Q: What is the target, and where does the binder sit?

A: The target is SirA, a sporulation inhibitor of replication from Bacillaceae. The site is mostly helical, with aromatic and aliphatic side chains bordered by charged ones.

Q: The target sequence is: MRTFYVFLLQEEVAMHYFRRESFLYDLFLAYKTNHSDEHEYIEKQVKYITKSIPLQSIKSALEQTFSGKDHFHMNQNKCSLLLPDKKSRATLQAKEQAIVIKADGSVDADTAFFEVLRKYDKYFLAVDFDSKQYGWLRPIKKRNFV

The starting 76-residue minibinder is: QSALDDYDFGPADDPVSRRLRVAALSYKIAQMKSGRPASEDEIKAFEEAIEAGENGASEAEVRKLLLELLKVLFDR

Backbone model:
Amino acid sequence: MRTFYVFLLQEEVAMHYFRRESFLYDLFLAYKTNHSDEHEYIEKQVKYITKSIPLQSIKSALEQTFSGKDHFHMNQNKCSLLLPDKKSRATLQAKEQAIVIKADGSVDADTAFFEVLRKYDKYFLAVDFDSKQYGWLRPIKKRNFV
Amino acid sequence: QSALDDYDFGPADDPVSRRLRVAALSYKIAQMKSGRPASEDEIKAFEEAIEAGENGASEAEVRKLLLELLKVLFDR
């Protein structure tokens, strides 16, 4: 089972921490795992650096992309997809500050959801806490190179 | 850009280094929201936490040093 937490970053934050994503990873790890008296301040930090998930737009795109396919189901905050091989599956669930994607089998299942997300914003950061890996769904371009 | 997040915090998987990176990010967020640079007292508190980590302080000890600072940054 692969589990990804997908955060939508403010542009200024994404640009500042490009190639320094370990700062963002460490904050998001603390957000996921911290239940102490500092959690309130960690939550405020996450809220300051993230944007609201464009849930209605994402739901529309998911439906448009997958509704003509067998084994796609969607409710208010959760989508499920089973690939034709009957072994590869993924779920996407919107949470207050993140999208959670869980997948088994072929990476095509989770990739299908990532492709929809990357169309709607360039500052999605996907985090796999189990493998300690993270990456942007789209390449980050620096402005004012010249 | 805050000078505090330019410091070399050491290995990515070290718990003390992680705590210090979260603290450096906190200063950047406060700067972005307020438009002011870190104060001398805030810089001194962060440098004390760095020194404690370099001297072998535990993650819990470093977290305690930084928690009071986080309260000041977000309670203003």

How are changes judged?

A: Each design is compared with the parent sequence, the best so far. All structures and shifts in binding are computed, with no measurement to confirm them.

Q: What does R19→F/K28→Q do in the binder's first helix?

A: It is expected to hurt badly. R19 forms a salt bridge with SirA's E38, and K28 rests against its H16 and Y17. With both charges removed, no reliable binding arrangement emerges, and neither replacement can be singled out.

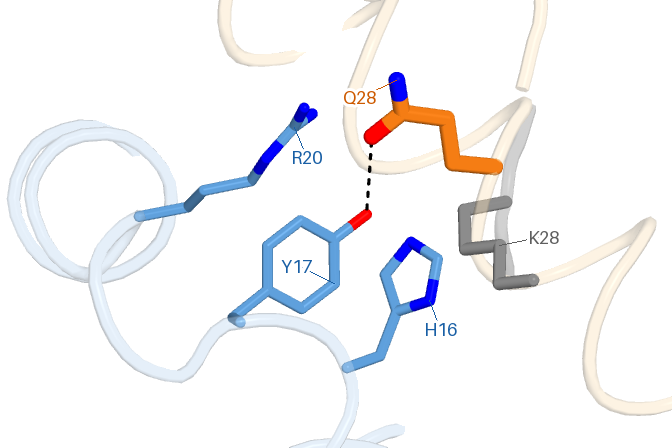
K28→Q, with the old side chain gray, the new one orange, and target H16, Y17 and R20 blue. The close-ups each come from a single predicted structure, whose polar contacts are dashed; the text follows the consensus of the predictions, so the two can differ.

Q: And S2→D, in the opening loop?

A: This is also expected to hurt greatly. S2 has no lasting target contact and the variant's placement is uncertain, so contacts offer no explanation.

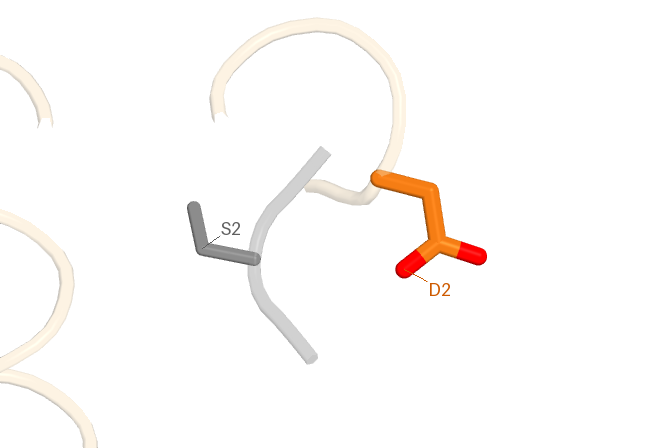
S2→D laid onto the parent's pose, with no target residue close enough to draw.

Q: What about K33→M in the first helix?

A: Expect it to hurt considerably. K33 lies against SirA's Y48. Methionine keeps a long chain without the charge, but the complex becomes too uncertain to explain the loss.

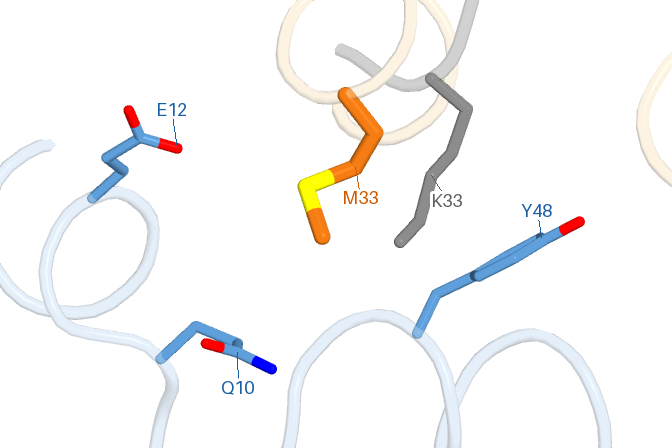
K33→M beside target Q10, E12 and Y48.

Q: How does I29→H fare, a turn earlier?

A: It is expected to hurt severely. I29 nestles among SirA's Q45, Y48 and I49. Polar histidine probably suits that largely hydrophobic patch poorly, though its own position is unresolved.

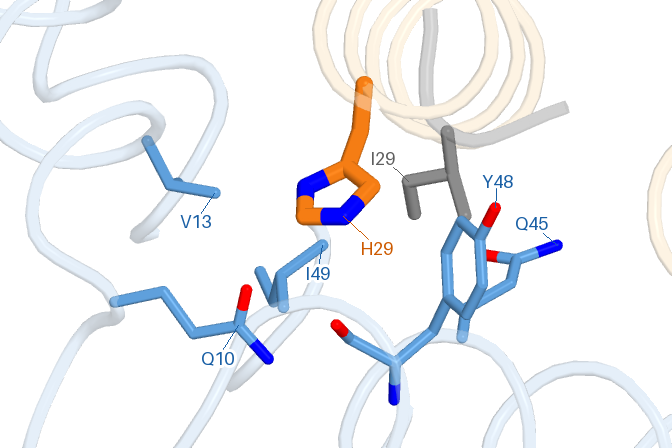
I29→H among target V13, Q45, Y48 and I49.

Q: And K71→F/F74→M in the third helix?

A: The pair is expected to hurt. Both original residues touch SirA's Y41, and F74 also reaches its K44 and Q45. Relocating the aromatic ring may disturb this packing, but the variant cannot be placed reliably.

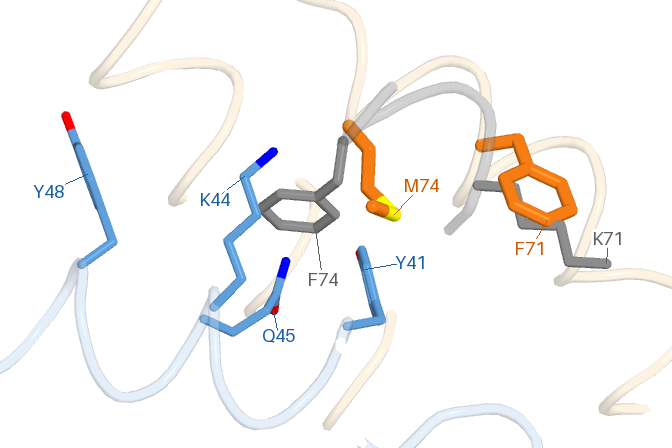
K71→F/F74→M near target Y41, K44 and Q45.

Q: What does L70→Y do in that helix?

A: It is expected to help greatly, and this design becomes the parent sequence. Leucine only grazes SirA's E38, Y41 and Q45, whereas tyrosine settles against Y41, plausibly because its larger ring spans the gap. Elsewhere, binder L25 gains target F23 and L24, although some contacts disappear, including binder R63's salt bridge to target E38.

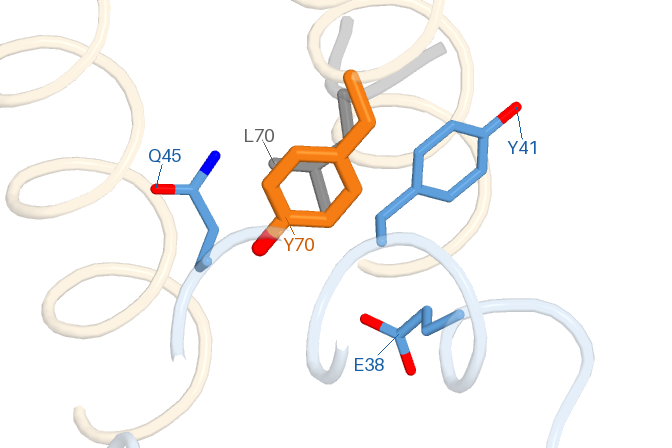
L70→Y beside target E38, Y41 and Q45.

Q: What about M32→F in the first helix?

A: That is expected to hurt markedly. Methionine touches SirA's E12 and H16, while phenylalanine keeps only E12. A rigid ring may follow this surface less well than a flexible chain.

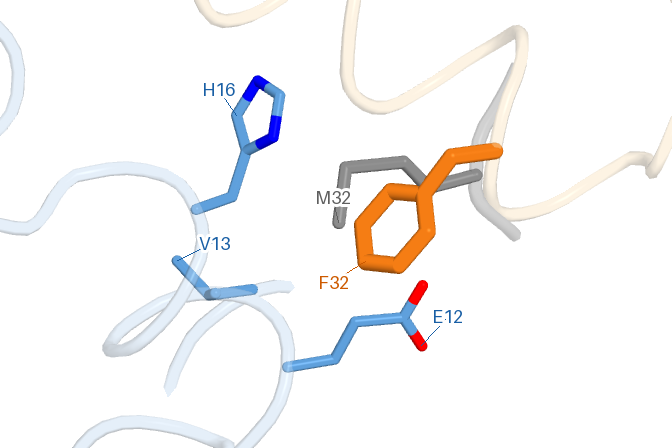
M32→F near target E12, V13 and H16.

Q: And L67→Y in the third helix?

A: Expect it to hurt badly. L67 fits against SirA's D37, E38 and Y41. Tyrosine may be too bulky there, though no dependable structure shows it.

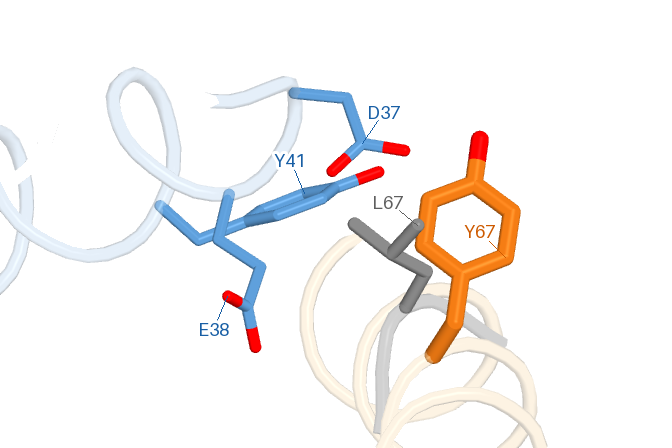
L67→Y beside target D37, E38 and Y41.

Q: How does I29→L/Y70→E fare?

A: Together they are expected to hurt greatly, leaving the binding mode unclear. I29 contacts SirA's V13, Y48 and I49, and Y70 meets its Y41. Altered branching, the exchange of a ring for a charge, or both could be responsible.

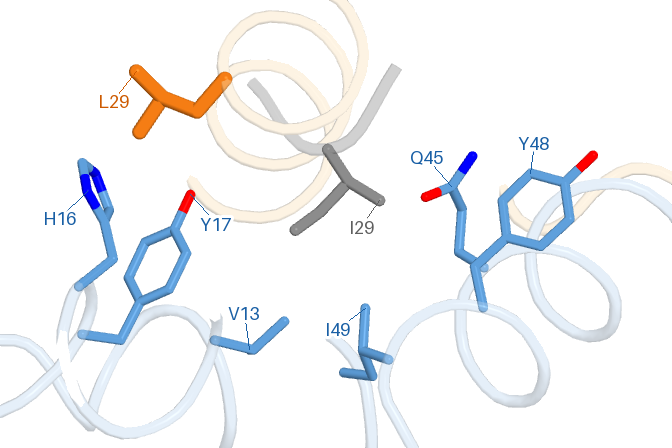
I29→L laid onto the parent's pose, near target V13, Y48 and I49.

Q: What about F9→N/L25→F, in the loop and first helix?

A: This design is expected to hurt substantially. Asparagine loses F9's contact with SirA's F23. F25 keeps leucine's partners and adds target I49, while binder K28 leaves target H16. Lost loop packing or crowding at position 25 might explain it.

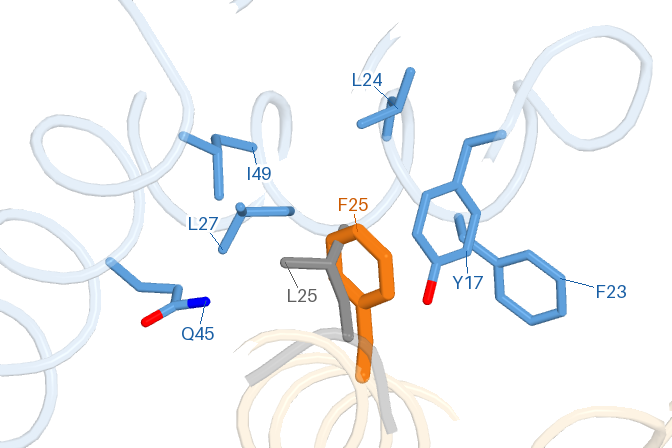
L25→F among target Y17, F23, L24, L27 and I49.

Q: And S2→D/L4→E in the opening loop?

A: The pair is expected to help greatly, and both replacements enter the parent sequence. Neither original residue holds a steady contact. Now D2 touches SirA's H16 and forms a salt bridge with its R20, while E4 hydrogen-bonds to target H16 and Y17 and lies against Y17 and F23. The acids appear to anchor the loop. Since S2→D alone is unfavorable in the starting binder, any benefit from it seems to depend on context.

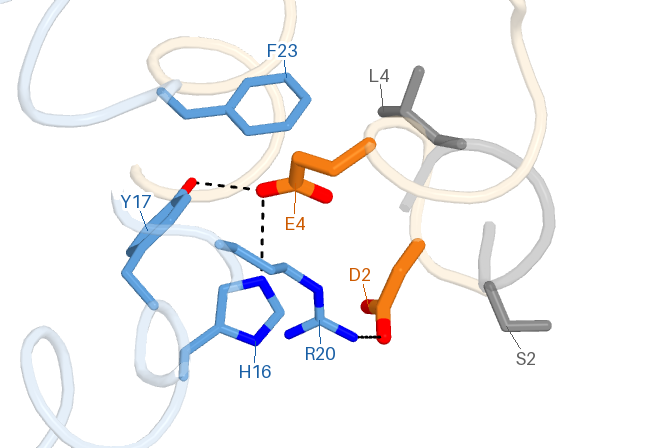
S2→D/L4→E near target H16, Y17, R20 and F23, with the old binder laid onto the new pose.

Q: What does L25→D/Y70→F do?

A: It is expected to hurt severely, with no trustworthy placement. L25 sits among SirA's Y17, F23, L24, L27 and Q45, where burying a charge is probably costly. However, Y70, against target Y41, also loses its hydroxyl, so the effects cannot be separated.

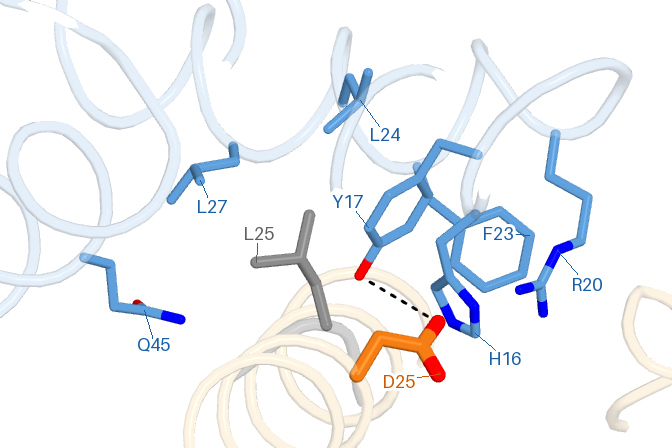
L25→D among target Y17, F23, L24 and L27.

Q: And L25→I?

A: Predicted binding is about the same, so the parent sequence stays. Isoleucine retains SirA's Y17, F23, L24 and L27 while dropping Q45, suggesting that this patch accepts a similar aliphatic shape.

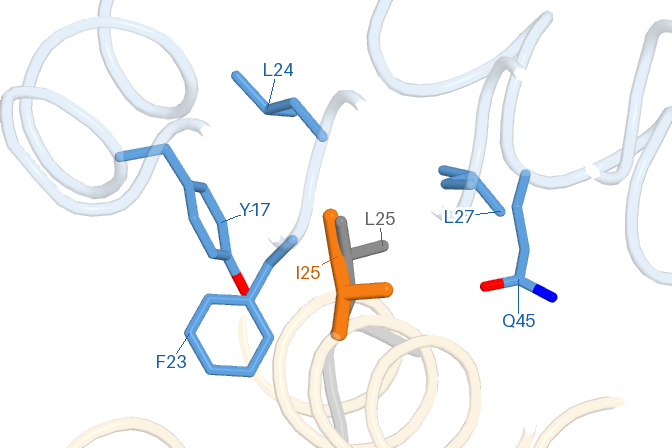
L25→I among target Y17, F23, L24, L27 and Q45.

Q: How about K33→M/E54→K?

A: Little change is expected, and neither is kept. M33 preserves the contact with SirA's Y48, and position 54, in the binder's second helix, has no steady partner either way. The contacts do not explain why K33→M alone fares so differently in the starting binder.

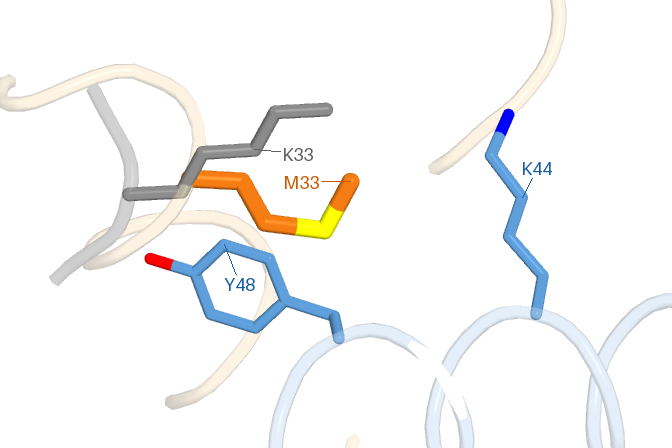
K33→M beside target K44 and Y48.

Q: What does L66→Y/F74→L do in the third helix?

A: Expect it to hurt a great deal. L66 merely brushes SirA's E38, while F74 covers its Y41, K44 and Q45. The variant has no convincing fit from which to read new contacts.

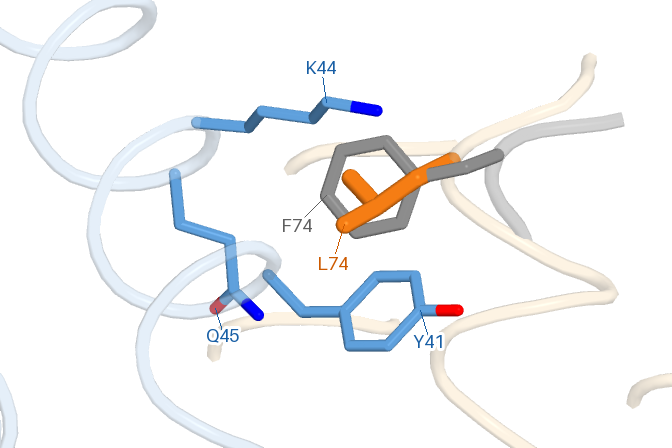
F74→L near target Y41, K44 and Q45.

Q: And F9→L in the loop?

A: It is expected to be roughly neutral and is not adopted. Leucine still meets SirA's F23, so a hydrophobic side chain seems sufficient without a ring.

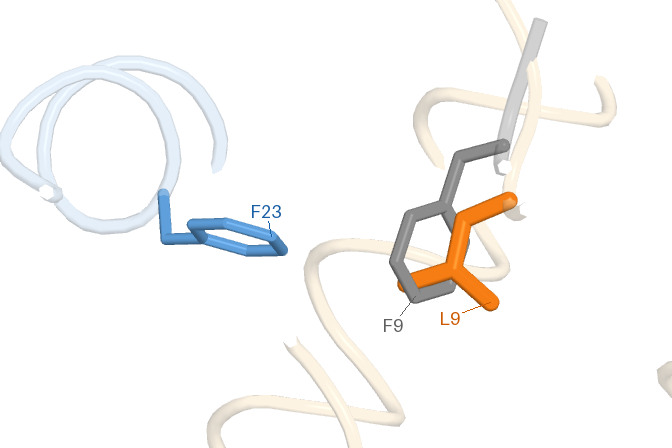
F9→L beside target F23.

Q: What about F74→L alone?

A: It is expected neither to help nor to hurt appreciably, so F74 stays. Leucine keeps SirA's Y41 but gives up K44 and Q45. This points to L66→Y, alone or in combination, as the source of that pair's loss.

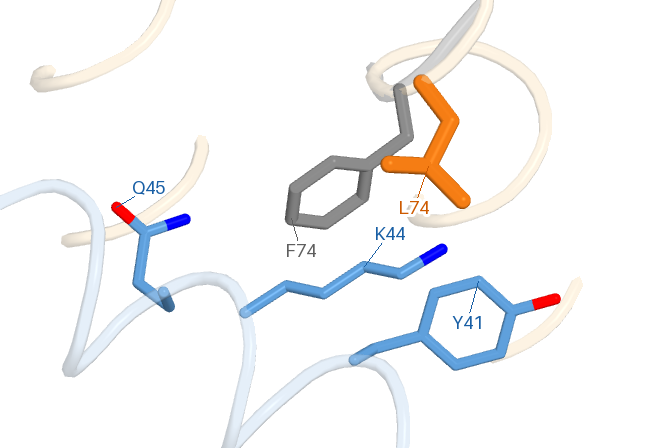
F74→L with target Y41, K44 and Q45.

Q: And R19→L in the first helix?

A: No real change is expected, and R19 remains. Its salt bridge with SirA's E38 disappears, but binder R63 switches its own from target D37 to E38, which may compensate.

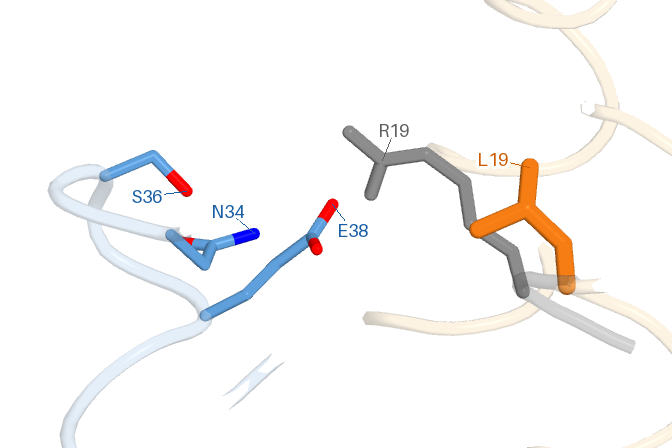
R19→L near target N34, S36 and E38.

Q: Which design comes out best overall?

A: S2→D/L4→E/L70→Y, which is predicted to bind far better than the start and has a confidently modelled interface. Its sequence is: QDAEDDYDFGPADDPVSRRLRVAALSYKIAQMKSGRPASEDEIKAFEEAIEAGENGASEAEVRKLLLELYKVLFDR

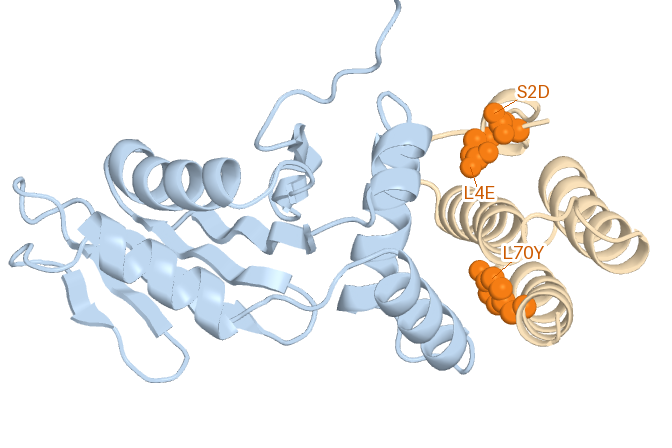
The final complex, with the target pale blue, the binder pale orange and the changed side chains as orange spheres.

Q: What does this target want from a binder?

A: The predictions favor a closely fitted hydrophobic center with an anchor on either side. In the binder's first helix, that means leucine or isoleucine at 25 against SirA's Y17, F23, L24 and L27, isoleucine at 29 against its Y48 and I49, and flexible methionine at 32. The opening loop does best with acids at 2 and 4 together, facing target H16, Y17 and R20, and a hydrophobic residue at 9. The third helix surrounds target Y41 with leucine at 67, tyrosine at 70, and phenylalanine or leucine at 74. The salt bridge from binder R19 appears dispensable.

The predictions disfavor histidine at binder position 29 and bulky rings at 32 and 67. Charges at 25 or 70, phenylalanine at 25, asparagine at 9 and tyrosine at 66 also look risky, though that evidence comes only from paired replacements.